Side-chain swaps in a minibinder against a DUF1801 protein

The target was a bacterial DUF1801 domain-containing protein, and the sequence used may represent a single domain of it.

Target sequence: MSDWRALSDALVHVIRRALPEAREEVKWKAPSFAVDGRHLVTLMRPKNGGARVVFHRGVDASDTKTGQRLLPDADRLVWATDQRAHVAFGTVAEVEEAAGWLEALCRDWVAALNQRGTDT

The site lay across several β-strands and their adjoining loops. Against it sat a 75-residue minibinder with two helices.

Starting binder: EEEELEEEFERLEKAAEEAWIDLSFDLFDLSELLKREGPPFERIRRRLERIGERIQRAYDSYIDRLRERRRRARQ

A model of the two together, with the target as the first chain:
């Protein structure tokens, strides 16, 4: 289990590459990334250690629990709603090994939300 | 037996974490909505932030108590 600062720094580095235009700020004691004024990717620090990357959209977006997820399922994703999911990391090595996947996930998340916003 | 107890503790920790994340992000997103709505809602937004802090403390306390139960079960 890697230290929170090391995990957070590694995750932030990866997310910055994926979302270079995102505004970064600390929300609820952890880094959060906002695109077009909406916080879409946010870190959480669990009490037990490790880190979580939470993908979310916001209250003013229609959200559901029909099982029709915003993106295709992946083994690592845990879905709370059709438009909120998270992934766990325990070590910096895990972050580095998953970096390409995490970058693509961030890009796909933002792209999917932009497409849904266009359809409404 | 020890494996079954460890699996139960892991299940409880995971369930508590998932509940905490879900509730926290409901509050996070609502707080951001109120921020966009502007000054009339700033006092309510600050109250939501304080509620979030209380929920964080409750989750932390639950996990601490669960860890202690787990430690005692190993003895």
């Amino acid at each position: 289990m890697s230290d929170w600062r090391a995990l957070s720094d590694a995750l932030v580095h990866v997310i910055r590459r994926a979302l270079p235009e995102a505004r970064e700020e600390v929300k609820w004691k952890a880094p959060s990334f906002a695109v077009d004024g909406r916080h879409l990717v946010t870190l959480m620090r669990p009490k037990n250690g490790g880190a979580r990357v939470v993908f979310h959209r916001g209250v003013d977006a229609s959200d559901t629990k029909t099982g029709q997820r915003l993106l295709p399922d992946a083994d690592r994703l845990v879905w709370a709603t059709d438009q909120r999911a998270h992934v766990a990391f325990g070590t910096v090595a895990e972050v580095e090994e998953a970096a390409g996947w995490l970058e693509a996930l961030c890009r796909d998340w933002v792209a999917a939300l932009n497409q849904r916003g266009t359809d409404t | 037996e020890e494996e079954e107890l460890e699996e139960e503790f892991e299940r409880l920790e995971k369930a508590a974490e998932e509940a905490w994340i879900d509730l926290s992000f409901d509050l996070f997103d609502l707080s951001e909505l109120l921020k966009r709505e502007g000054p009339p809602f700033e006092r309510i937004r600050r109250r939501l932030e304080r509620i979030g802090e209380r929920i964080q403390r409750a989750y932390d306390s639950y996990i601490d108590r669960l860890r202690e139960r787990r430690r005692r079960a190993r003895q």

The target's strands presented Thr42, Met44 and Val54 along with the basic Lys27, Arg52 and Arg84, while its loops supplied Trp28, His56 and the stretch from Arg45 to Asn48. Binder helix 1 covered most of this surface, and helix 2 met target Lys47 and Asn48.

All structures and outcomes here were computed predictions, with no experimental check. Each mutant was compared with its parent, the best design up to that point.

1. The swap p.Asp60Leu, in binder helix 2, was strongly disfavored by the calculation. Leucine rested against target Lys47 as aspartate had, but other packing disappeared: binder Trp20 with target Pro46, binder Tyr59 with Lys47, and binder Arg67 with target Asn48. The cost may have come from a poorer fit along this whole loop.

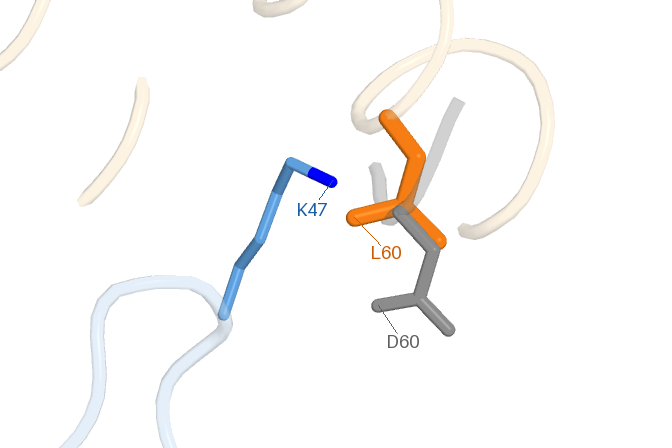
The p.Asp60Leu swap beside target Lys47, with the old side chain in gray, the new one in orange and the target residue in blue. Here and below, any dashes link polar atoms that lie close in one sampled model; the text counts only contacts that most of the models share.

2. With p.Asp60Trp at the same position, the modelled interaction was essentially unchanged, and the parent was kept. Tryptophan also lay against target Lys47, this time without losses nearby. Since a large, uncharged ring was tolerated, neither added bulk nor loss of the negative charge was enough to explain the leucine result.

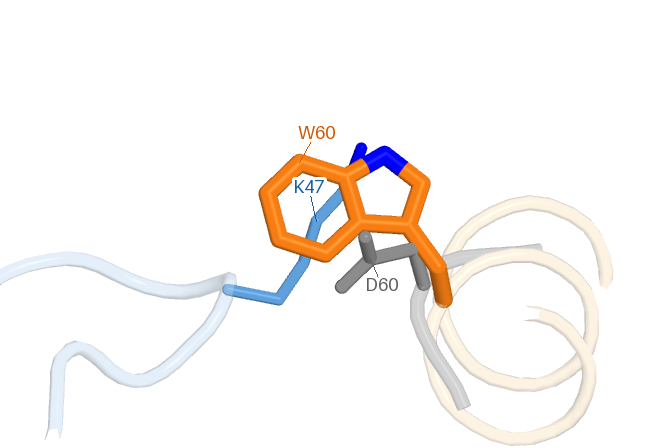
The p.Asp60Trp swap beside target Lys47.

3. In helix 1, p.Ile21Arg was predicted to destabilize the complex severely. Isoleucine had nestled against target Met44 and His86, whereas the mutant could not be placed reliably on the target. A long, positive side chain probably suited this partly nonpolar spot badly, especially with target Arg52 close by.

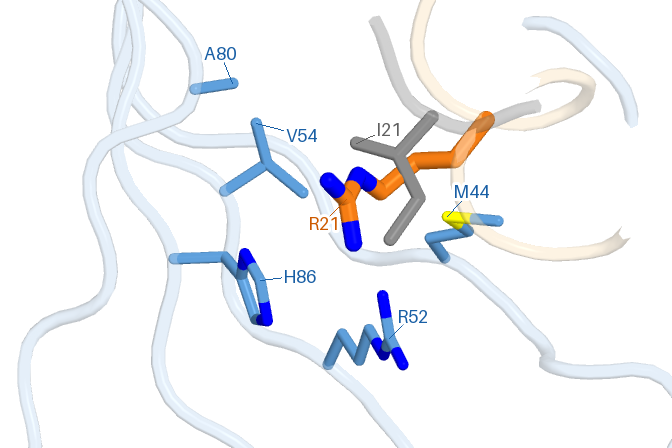
The p.Ile21Arg swap with target Met44, Arg52, Val54, Ala80 and His86.

4. The calculation was indifferent to p.Arg36Val, toward the end of helix 1, so the swap was not retained. Arginine had only grazed target Gly37 and Arg38, and valine merely brushed target Val59. Binder Glu32 also stopped packing against target His39, with no evident net cost. Position 36 appeared peripheral.

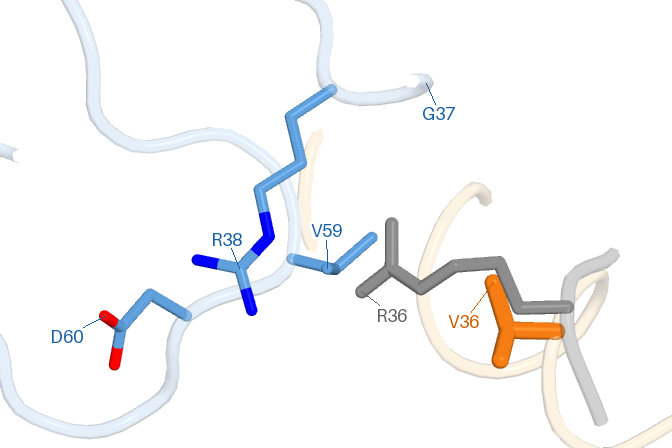
The p.Arg36Val swap near target Gly37, Arg38, Val59 and Asp60.

5. The helix 1 swap p.Phe25Tyr made the modelled interaction much weaker. Phenylalanine had occupied the middle of the site, among target Thr42, Met44, Val54, His56 and Arg84, and no trustworthy arrangement emerged with tyrosine. Tyrosine adds only a hydroxyl, but burying that group requires both room and a hydrogen-bond partner, either of which may have been missing.

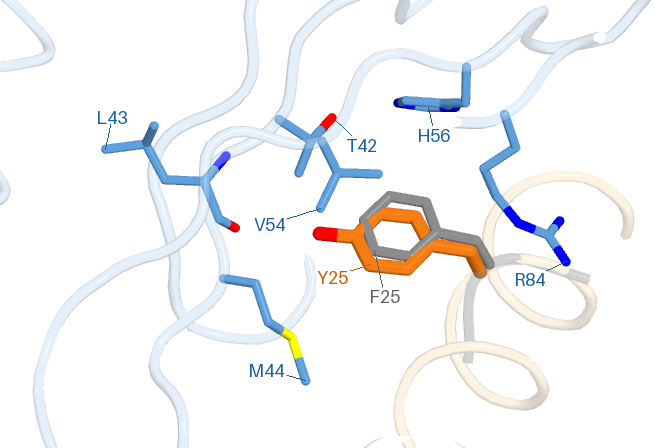
The p.Phe25Tyr swap among target Thr42, Leu43, Met44, Val54, His56 and Arg84.

6. Earlier in helix 1, p.Glu17Trp was heavily disfavored by the calculation. Glutamate had lain along target Arg52 and formed a salt bridge with it. The mutant's placement was too uncertain to interpret, but tryptophan cannot supply that charge pairing, and its bulk may have added to the penalty.

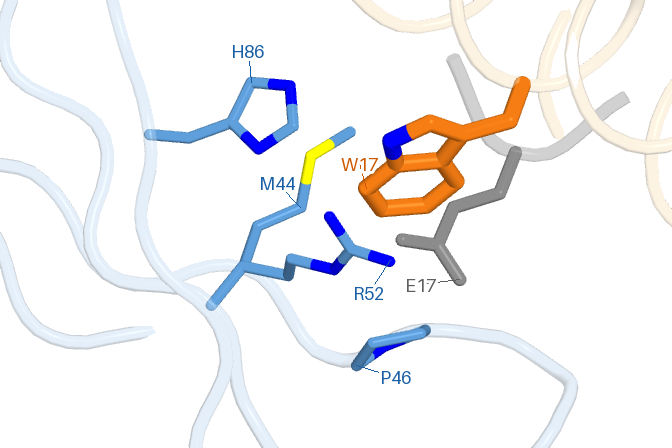
The p.Glu17Trp swap with target Met44, Pro46, Arg52 and His86.

7. With p.Ser31Asp, in helix 1, the modelled interaction got stronger. Serine had made no consistent contact with the target, while aspartate reached target Lys27, packing against it and forming a salt bridge. The gain most likely came from giving an idle position a charge complementary to its neighbor across the interface. This mutant became the parent.

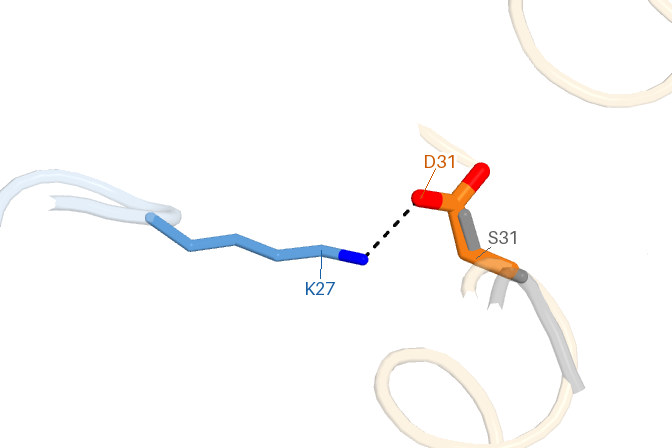
The p.Ser31Asp swap beside target Lys27.

8. The swap p.Ile21Thr was predicted to destabilize the complex greatly. Threonine kept the contact with target Met44 but no longer reached His86. Binder Trp20 also lost target Pro46, binder Phe25 lost Met44, and the backbone hydrogen bond between binder Asp22 and target Arg84 vanished. A new salt bridge from binder Asp60 to target Lys47 did not compensate. Threonine is branched like isoleucine but smaller and polar, so together with the arginine mutant this suggested a need for well-fitted nonpolar bulk.

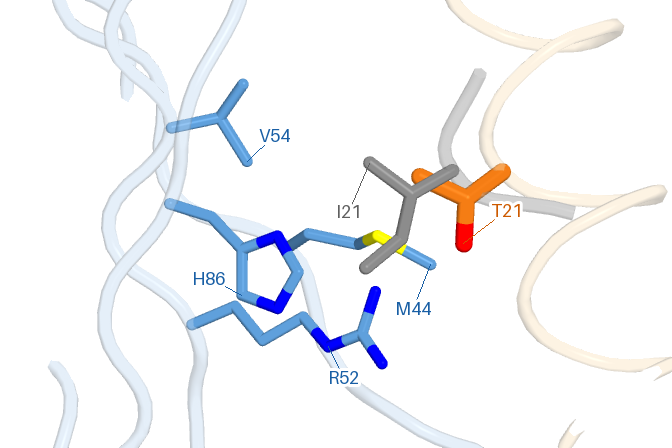
The p.Ile21Thr swap with target Met44, Arg52, Val54 and His86.

9. Introducing p.Leu30Glu into helix 1 weakened the modelled interaction sharply. In the parent, leucine made only glancing contact with target Val59, and the mutant had no dependable position on the target, so the contacts did not explain the drop. One possibility was repulsion within the binder, where Asp26, Asp29, Asp31 and Glu32 already crowded the helix with negative charge.

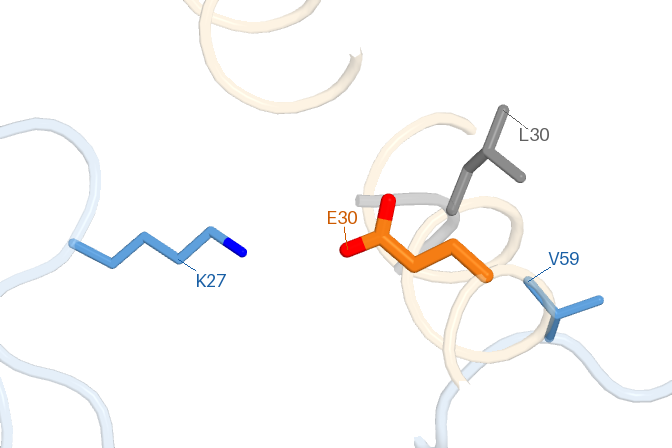
The p.Leu30Glu mutant laid onto the parent's pose, near target Lys27 and Val59.

10. The charge reversal p.Asp31Arg was strongly disfavored by the calculation. The packing and salt bridge with target Lys27 were lost, and arginine only skimmed target Trp28. Contacts gained elsewhere, including binder Ile21 with target Arg52 and binder Ser24 with Trp28, did not make up the difference. The serine, aspartate and arginine results all fitted a preference for negative charge opposite Lys27.

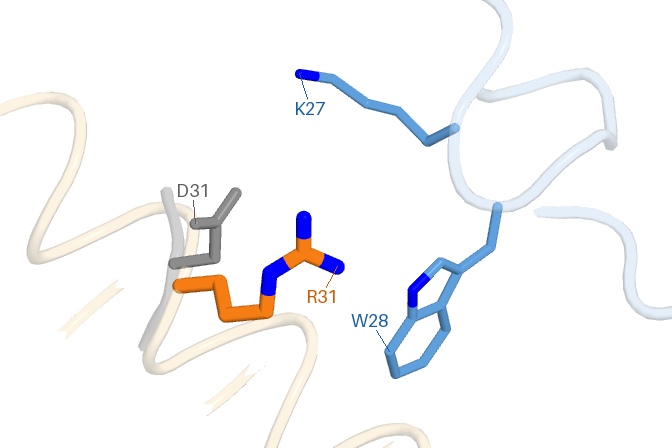
The p.Asp31Arg swap beside target Lys27 and Trp28.

11. Back at the middle of the site, p.Phe25Met was predicted to stabilize the complex. Methionine touched the same target residues as phenylalanine: Thr42, Met44, Val54, His56 and Arg84. Binder Ile21 gained packing with target Arg52 and binder Phe28 with target Ser32, although binder Asp29 lost its hydrogen bond to the backbone of target Gly58. A flexible nonpolar chain may have fitted this hollow more easily than a rigid ring, letting its neighbors settle. This mutant, carrying both Asp31 and Met25, became the parent.

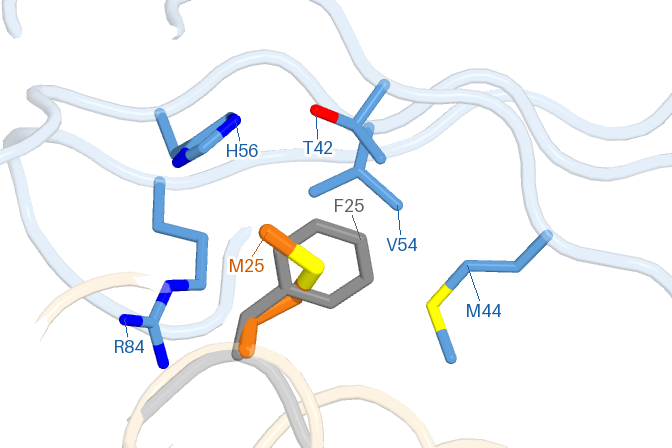
The p.Phe25Met swap among target Thr42, Met44, Val54, His56 and Arg84.

12. In the loop between the binder's helices, p.Pro40Lys left the modelled interaction about where it was. Neither proline nor lysine engaged the target consistently, and the loss of packing between binder Leu33 and target Val59 had little apparent effect. The parent stayed the same.

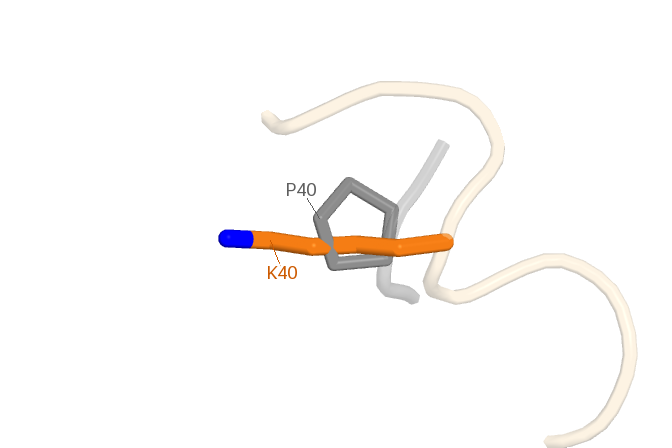
The p.Pro40Lys swap, with no target residue near enough to be drawn.

13. The helix 2 swap p.Arg67Ser was neither favored nor disfavored by the calculation, and was not carried forward. Arginine had leaned on target Asn48, which the short serine scarcely reached. Elsewhere, binder Arg36 gained a hydrogen bond to the backbone of target Gly37. Either the Asn48 contact mattered little or the two changes offset each other.

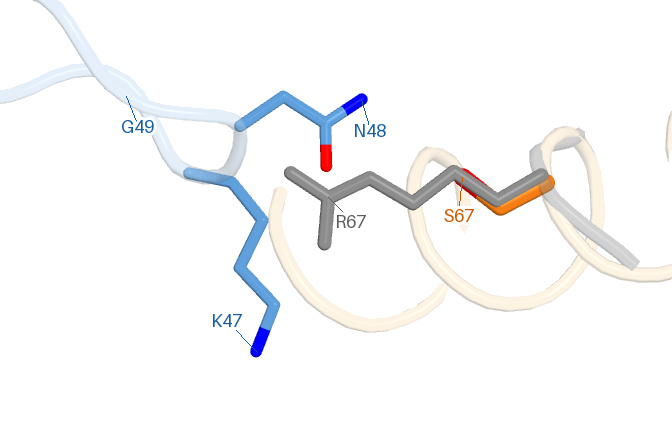
The p.Arg67Ser swap near target Lys47, Asn48 and Gly49.

14. After p.Asp26Trp, in helix 1, the predicted stability of the complex hardly moved, and the parent was retained. A salt bridge with target Arg84 gave way to a faint touch, and binder Asp22, Met25 and Asp29 also lost interactions with that arginine. Asp29 regained its hydrogen bond to the backbone of target Gly58. So much change at so little cost suggested that the network around Arg84 was less critical than it looked.

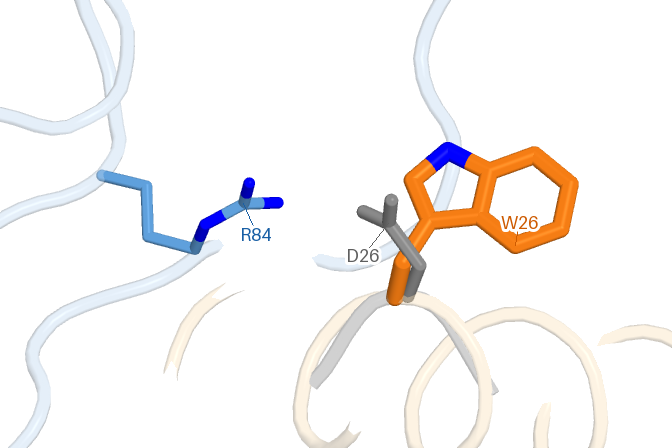
The p.Asp26Trp swap beside target Arg84.

15. With p.Trp20Phe, in helix 1, the modelled interaction got weaker. Tryptophan had spanned target Met44, Arg45 and Pro46, but phenylalanine reached only Met44. Binder Glu17 lost its packing with target Arg52, and binder Tyr59 its hydrogen bond to the backbone of target Lys47. Although binder Asp22 and Ser24 picked up contacts with target Ala80 and Met44, respectively, the broader indole ring seemed better suited to bridging strand and loop.

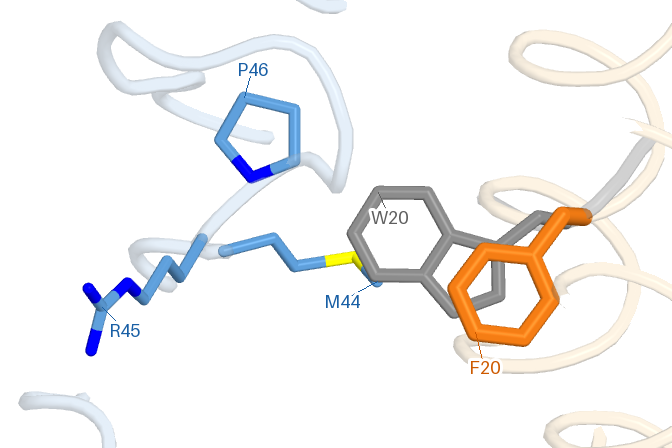
The p.Trp20Phe swap with target Met44, Arg45 and Pro46.

16. Further along helix 1, p.Glu32Met was disfavored by the calculation. Glutamate had touched target His39 and formed a salt bridge with target Lys27, while sitting near the like charge of target Glu25. Methionine packed against His39 and Lys27 but carried no charge. The salt bridge was apparently worth more than relief from the repulsion.

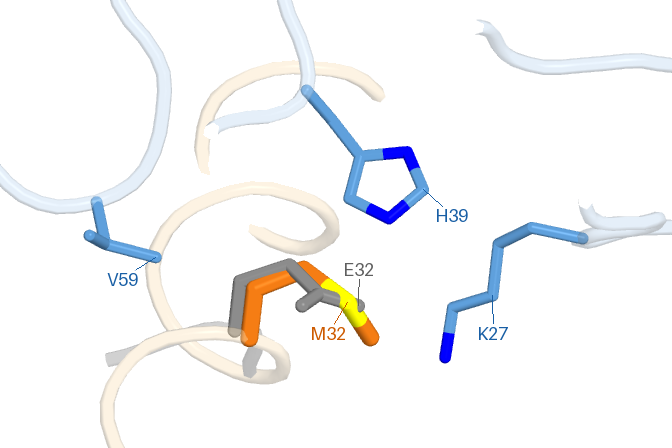
The p.Glu32Met swap with target Lys27, His39 and Val59.

17. The swap p.Met25Trp was predicted to destabilize the complex severely. Tryptophan kept the contacts with target Thr42, Val54, His56 and Arg84 but lost Met44. Binder Asp29 gained a contact with target Val59, yet binder Glu13 lost its hydrogen bond to target Asn48, and binder Glu17 and Trp20 lost packing with target Arg52 and Arg45, respectively. The large ring may have levered that end of the helix away. Limited room would account for all four residues seen here, with methionine ahead of phenylalanine and the larger aromatics far behind.

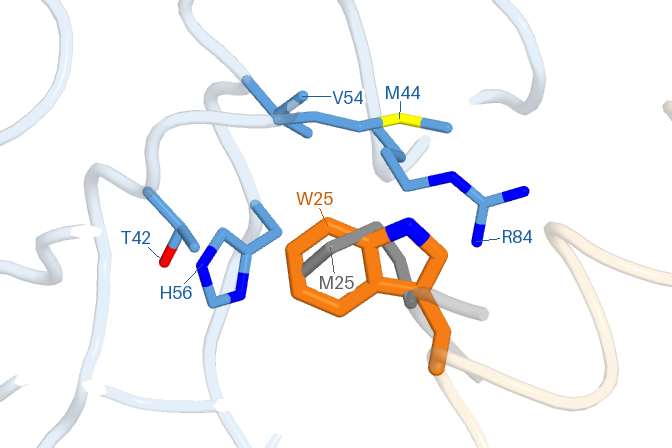
The p.Met25Trp swap among target Thr42, Met44, Val54, His56 and Arg84.

The best design overall was mutant 11, which combined p.Ser31Asp with p.Phe25Met. The calculation favored it over the starting binder by a wide margin, and its interface was predicted with confidence.

Final binder: EEEELEEEFERLEKAAEEAWIDLSMDLFDLDELLKREGPPFERIRRRLERIGERIQRAYDSYIDRLRERRRRARQ

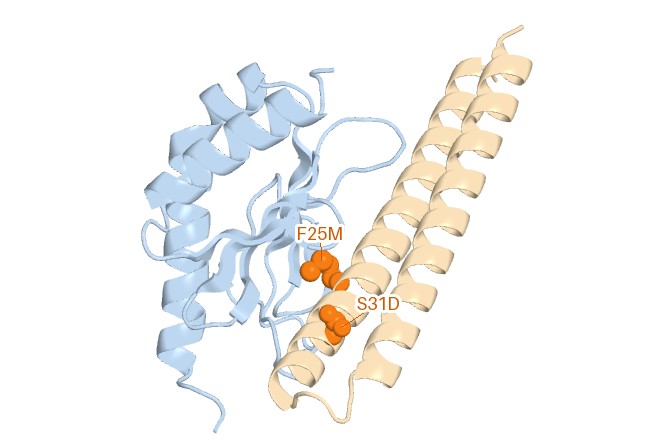
The final complex, with the target in pale blue, the binder in pale orange, and the changed side chains, Met25 and Asp31, as orange spheres.

Taken together, the predictions favored a helix that laid closely fitted nonpolar side chains around target Met44. On the binder, this meant a broad tryptophan at position 20, an aliphatic isoleucine at 21 and a flexible methionine at 25. Binder Phe28 extended the packing toward target Trp28 and His39, though it was never varied. On either side, the predictions favored acids facing the target's basic residues: binder Glu17 opposite Arg52, and binder Asp31 and Glu32 opposite Lys27.

The changes to avoid, by the same predictions, were a smaller ring at binder position 20, polar or charged residues at 21, rings larger than phenylalanine at 25, a positive charge at 31, and loss of the acid at 17 or 32. Glutamate at 30 and leucine at 60 were also strongly disfavored, for less clear reasons. Positions 26, 36, 40 and 67 each tolerated the one swap tried, without a predicted gain.